Interviewer: The target is a TetR/AcrR family transcriptional regulator from Sphingomonadaceae.

Target sequence: MNGRAGVATARAARSDGKTRLILAAEQLFAKGGIDGVSLREIAAAAGQGNHHAVQYHFGSREGLVHAIFVHRMQQMEARRGEMLAAAEAAGRLSDARAIVEIIFLPQLELPGQRDNHSYAYFLLLYLLRNDGRDFGDFGAELPPNIARALQLLRQRLDFLPEHIAQRRLVTACFMFLNMLTAYADDRVRSSDDESFEDAVDDTLGQIVLATCMPLGSARV

Starting minibinder: SEVDELYKEALEFAKEAMNIFKILKENEGSDGEDIELMKKRLKEDKEILKELIKMIKENGGSKEELKKKIKEEFKDIFSEDQFDFLFEVIDEVD

Designer: All structures here are computed, and every verdict on binding is a prediction rather than a measurement.

Interviewer: What does N19K do in the binder's first helix?

Designer: Predicted binding is sharply reduced. N19 rests against the target's Y56 and hydrogen-bonds to the backbone of target Q55 and Y56. The lysine mutant has no reliable placement, perhaps because a long, charged side chain cannot reproduce the short amide's bonds.

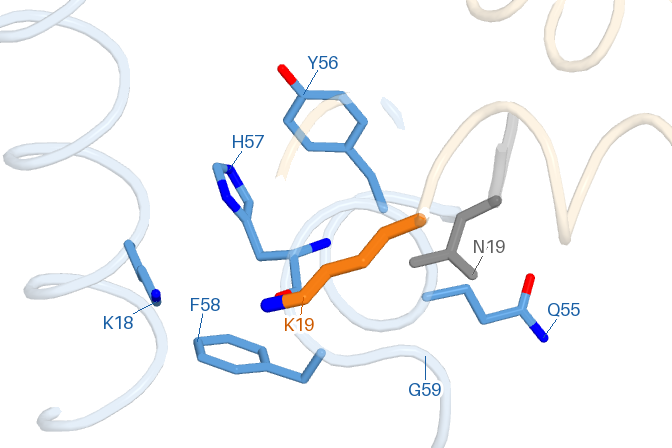
N19K near target Q55 and Y56, with the old side chain gray, the new one orange and target residues blue. Here and below, any dashes link polar atoms that lie close in one sampled model; the text follows the consensus of the predictions, so the two can differ.

Interviewer: And E16H together with M55V?

Designer: That mutant comes out far behind in the prediction. Binder E16 forms a salt bridge with target R14, touches Y56 and hydrogen-bonds to H57, while M55, in the binder's second helix, meets target R4. No convincing complex emerges. Losing the acid is a plausible cause, but either change could be responsible.

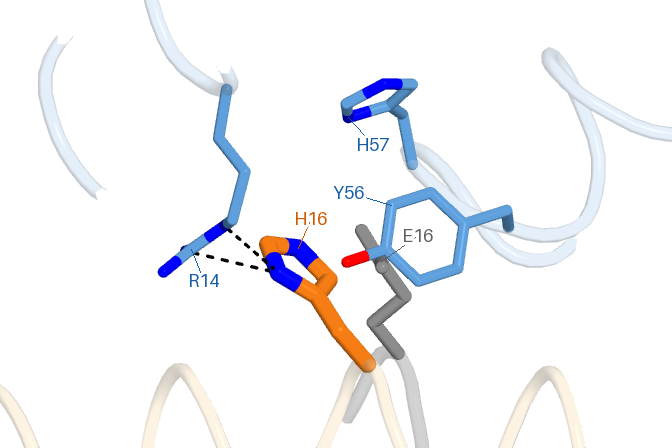
E16H with target R14, Y56 and H57.

Interviewer: How does I20R fare?

Designer: The modelled interface deteriorates badly. Binder I20 lies against the ring of target Y56. With arginine the docking is uncertain; it probably spoils a nonpolar contact and brings positive charge toward target R14.

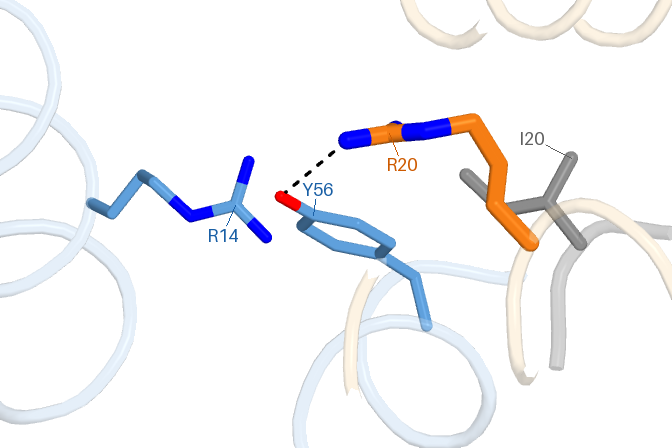
I20R with target R14 and Y56.

Interviewer: What about pairing E9Y with E16H?

Designer: Predicted binding drops a long way. In the first helix, E9 lies along target R11 and forms a salt bridge with it. This mutant removes two acids that pair with arginines, and it finds no dependable position. Their separate costs are unknown, though E16H is common to both pairs so far.

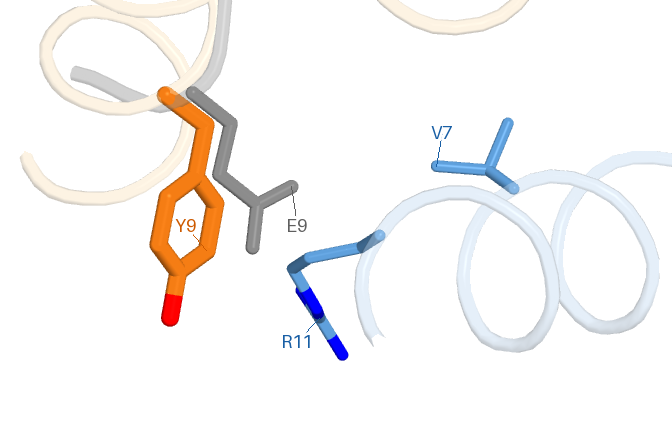
E9Y near target V7 and R11, with the mutant laid onto the earlier design's pose.

Interviewer: Suppose the change is N19E?

Designer: It falls far behind in the prediction, with no trustworthy binding mode. Glutamate cannot donate a hydrogen bond to a backbone carbonyl as asparagine can. Since both charges do poorly, I infer that the target's backbone at Q55 and Y56 suits a small, neutral partner.

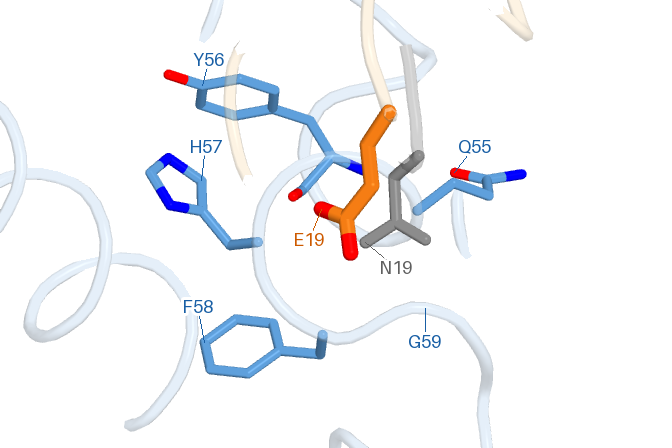
N19E beside target Q55, Y56 and H57.

Interviewer: What comes of E44Q with L52G, in the second helix?

Designer: The modelled interface deteriorates severely. Binder E44 has a salt bridge to target R14, and binder L52 covers target V7. The changes remove a charge and a nonpolar side chain, and glycine may also loosen the helix. The mutant cannot be placed reliably, and the two effects cannot be separated.

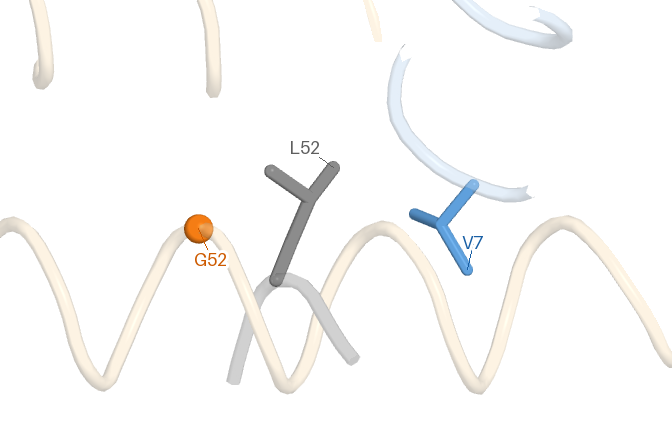
L52G with target V7.

Interviewer: And K15R plus E16Q?

Designer: Predicted binding is reduced, plainly though less steeply. Binder K15 only grazes target H57 and F58, and arginine keeps its charge. Glutamine keeps roughly the shape of E16 but cannot form its salt bridge to target R14. I suspect that loss, but the changes come together and the docking is unresolved.

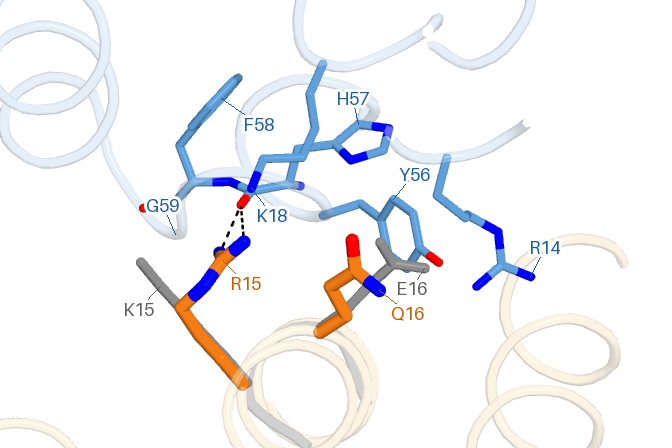
E16Q and K15R with target R14, K18, Y56, H57 and F58.

Interviewer: What happens when N19E is combined with M55Q?

Designer: The pair comes out well behind the working design in the prediction, again without a settled position. N19E alone already causes a large drop, so this says little about binder M55 and its contact with target R4.

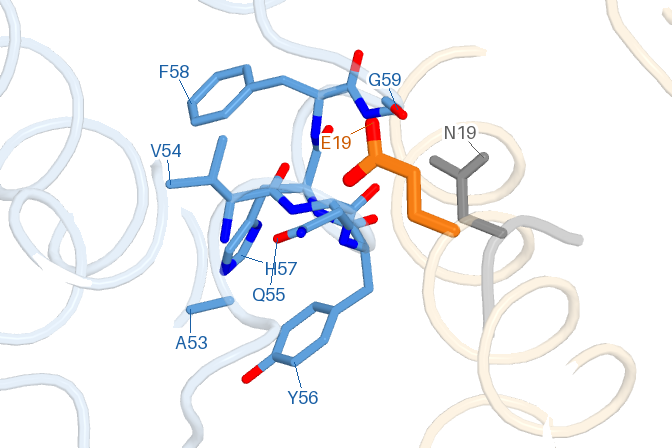
N19E near target Q55, Y56 and H57, with the mutant overlaid on the earlier design's pose.

Interviewer: How about E16P alone?

Designer: Predicted binding is greatly reduced, and no firm complex appears. Proline gives up the salt bridge to target R14 and the hydrogen bond to H57, and it tends to distort helices. Every replacement at binder position 16 removes the acid, which suggests the charge matters, although none tests it cleanly.

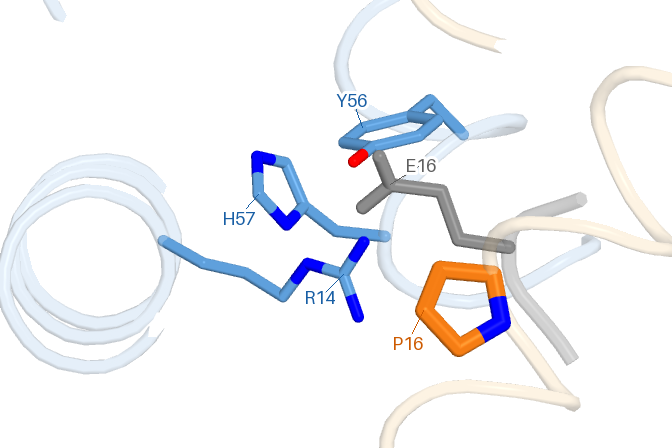
E16P with target R14, Y56 and H57.

Interviewer: What does L52Q give?

Designer: A large deterioration of the modelled interface, with the binder's position left in doubt. A polar amide is probably a poor substitute for leucine against target V7. That reading also fits the earlier glycine mutant, which lacks the same nonpolar surface.

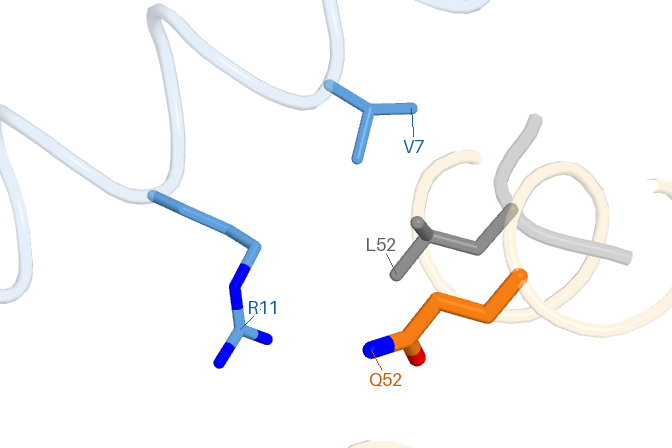
L52Q with target V7 and R11.

Interviewer: And E12K, in the first helix?

Designer: It lands far behind in the prediction. Binder E12 forms a salt bridge with target K18. Reversing the charge presumably turns attraction into repulsion, though there is no credible docked structure to confirm it.

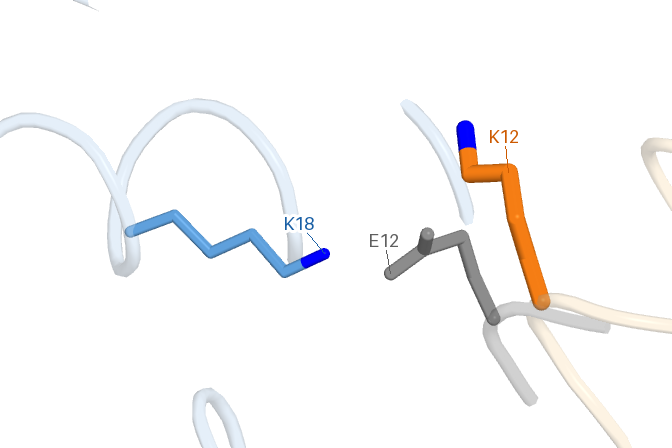
E12K with target K18.

Interviewer: What about K15E with I20K?

Designer: Predicted binding falls steeply, and the placement is unreliable. Binder K15 makes only marginal contact, whereas lysine at 20 puts a charge where isoleucine meets target Y56. That echoes I20R, but K15E may contribute too. The working design is still the starting sequence.

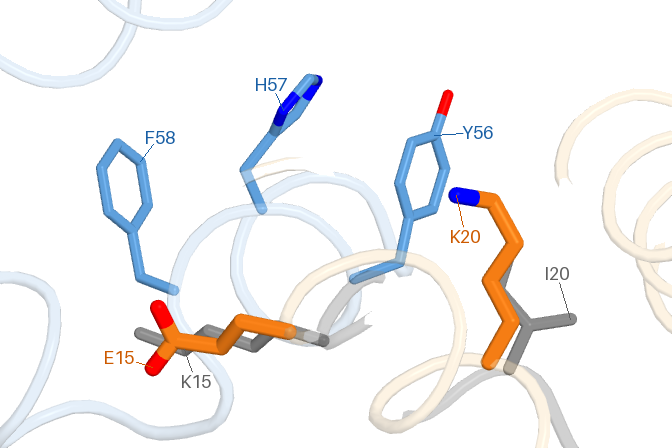
I20K and K15E with target Y56, H57 and F58.

Interviewer: How does L37Q do, in the second helix?

Designer: The modelled interface improves greatly. Leucine only brushes G49 and N50 in a target loop, whereas glutamine hydrogen-bonds to N50. Binder D34, already bonded to the backbone of N50, now also rests against that residue. An amide seems to suit this polar loop better than a hydrocarbon does. L37Q joins the working design.

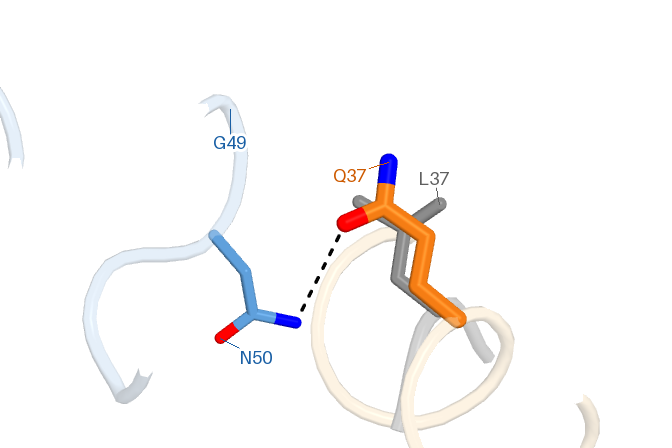
L37Q with target G49 and N50.

Interviewer: What if F13Y is added in the first helix?

Designer: It comes out behind the working design in the prediction. Binder F13 lies against target A10, R11 and R14; tyrosine keeps the arginines but loses A10, and binder L52 loses target V7. In exchange, binder E16 gains a hydrogen bond to H57, I48 reaches R11, and binder E51 reaches R4. The hydroxyl may nudge the helices out of their fit, though this mix of gains and losses does not settle the cause. F13 stays.

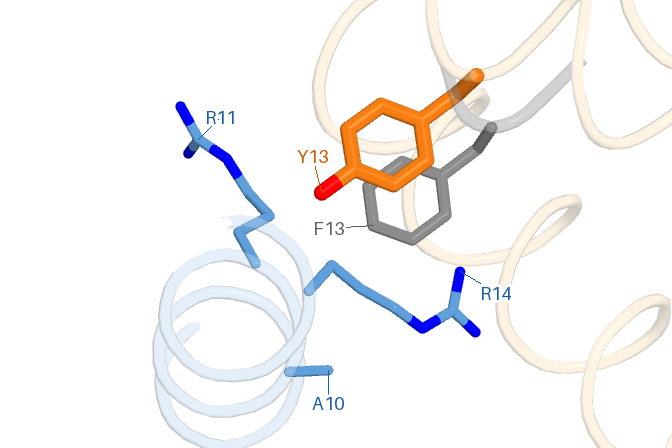
F13Y with target A10, R11 and R14.

Interviewer: And M38L together with E88K?

Designer: Predicted binding is improved. In the second helix, L38 keeps methionine's contacts with target H52 and Y56 and adds N50. Position 88, in the binder's fourth helix, has no lasting target contact with either side chain. The leucine's fit is the likelier explanation, but neither change appears alone, and the charge reversal could act indirectly. Both enter the working design.

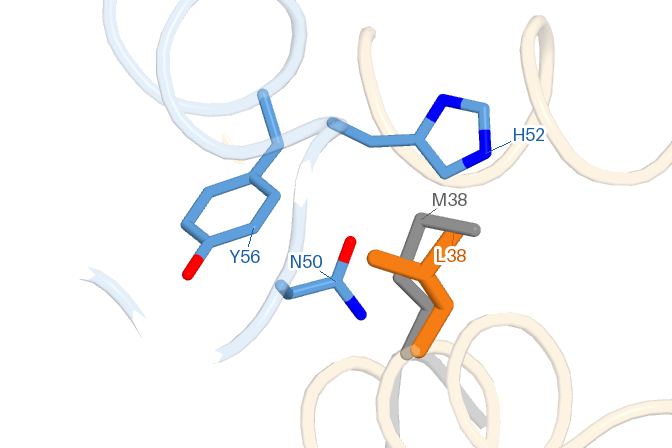
M38L with target N50, H52 and Y56.

Interviewer: What does L38A do?

Designer: The modelled interface deteriorates sharply. Alanine still touches target Y56 but loses N50 and H52. A new backbone hydrogen bond to Y56 and another bond from binder R41 to target H57 do not make up the difference. The site appears to need the bulk of leucine or methionine, so L38 stays.

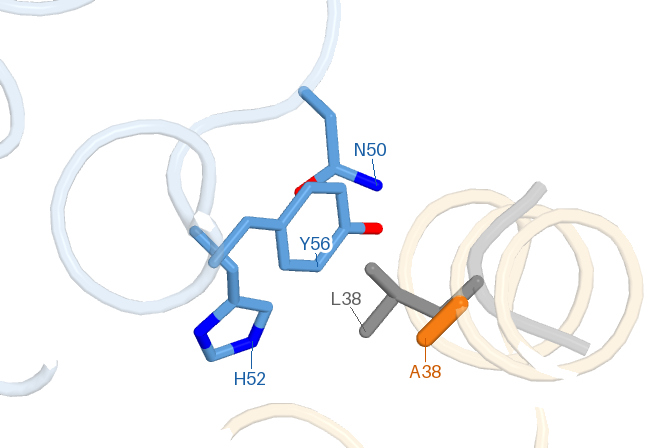
L38A with target N50, H52 and Y56.

Interviewer: Which design is best overall?

Designer: The one carrying L37Q, M38L and E88K. It comes out far ahead of the start in the prediction, with a confidently modelled interface.

Final sequence: SEVDELYKEALEFAKEAMNIFKILKENEGSDGEDIEQLKKRLKEDKEILKELIKMIKENGGSKEELKKKIKEEFKDIFSEDQFDFLFKVIDEVD

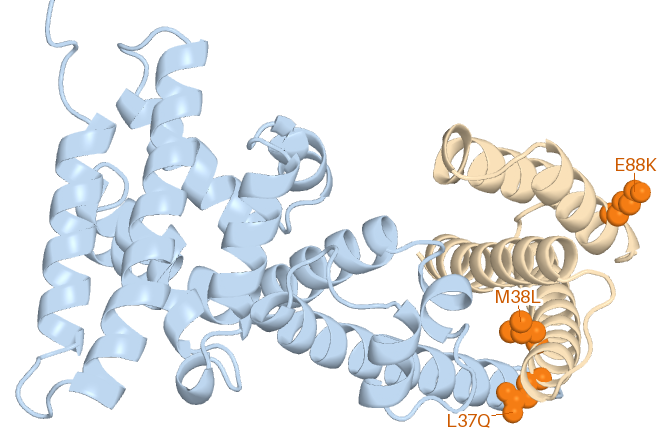
The whole final complex, with the target pale blue, the binder pale orange and side chains that differ from the start as orange spheres.

Interviewer: So what does this target want from a binder?

Designer: The predictions favor acids facing its basic helix: binder E9 at target R11, E12 at K18, and E16, E44 and D45 around R14. The evidence is most direct for E12; E9 and E44 change only in pairs, and D45 is untested.

They also favor nonpolar side chains at binder F13, against target A10, R11 and R14; at I20, against Y56; at L52, against V7; and at L38, among target N50, H52 and Y56. Neutral amides supply hydrogen bonds, from binder N19 to the backbone of target Q55 and Y56, and from Q37 to N50.

On the binder, the predictions argue against charge at 19, positive charge at 12 or 20, replacing the acid at 16, a hydroxyl on the ring at 13, a polar residue at 52, and a small side chain at 38.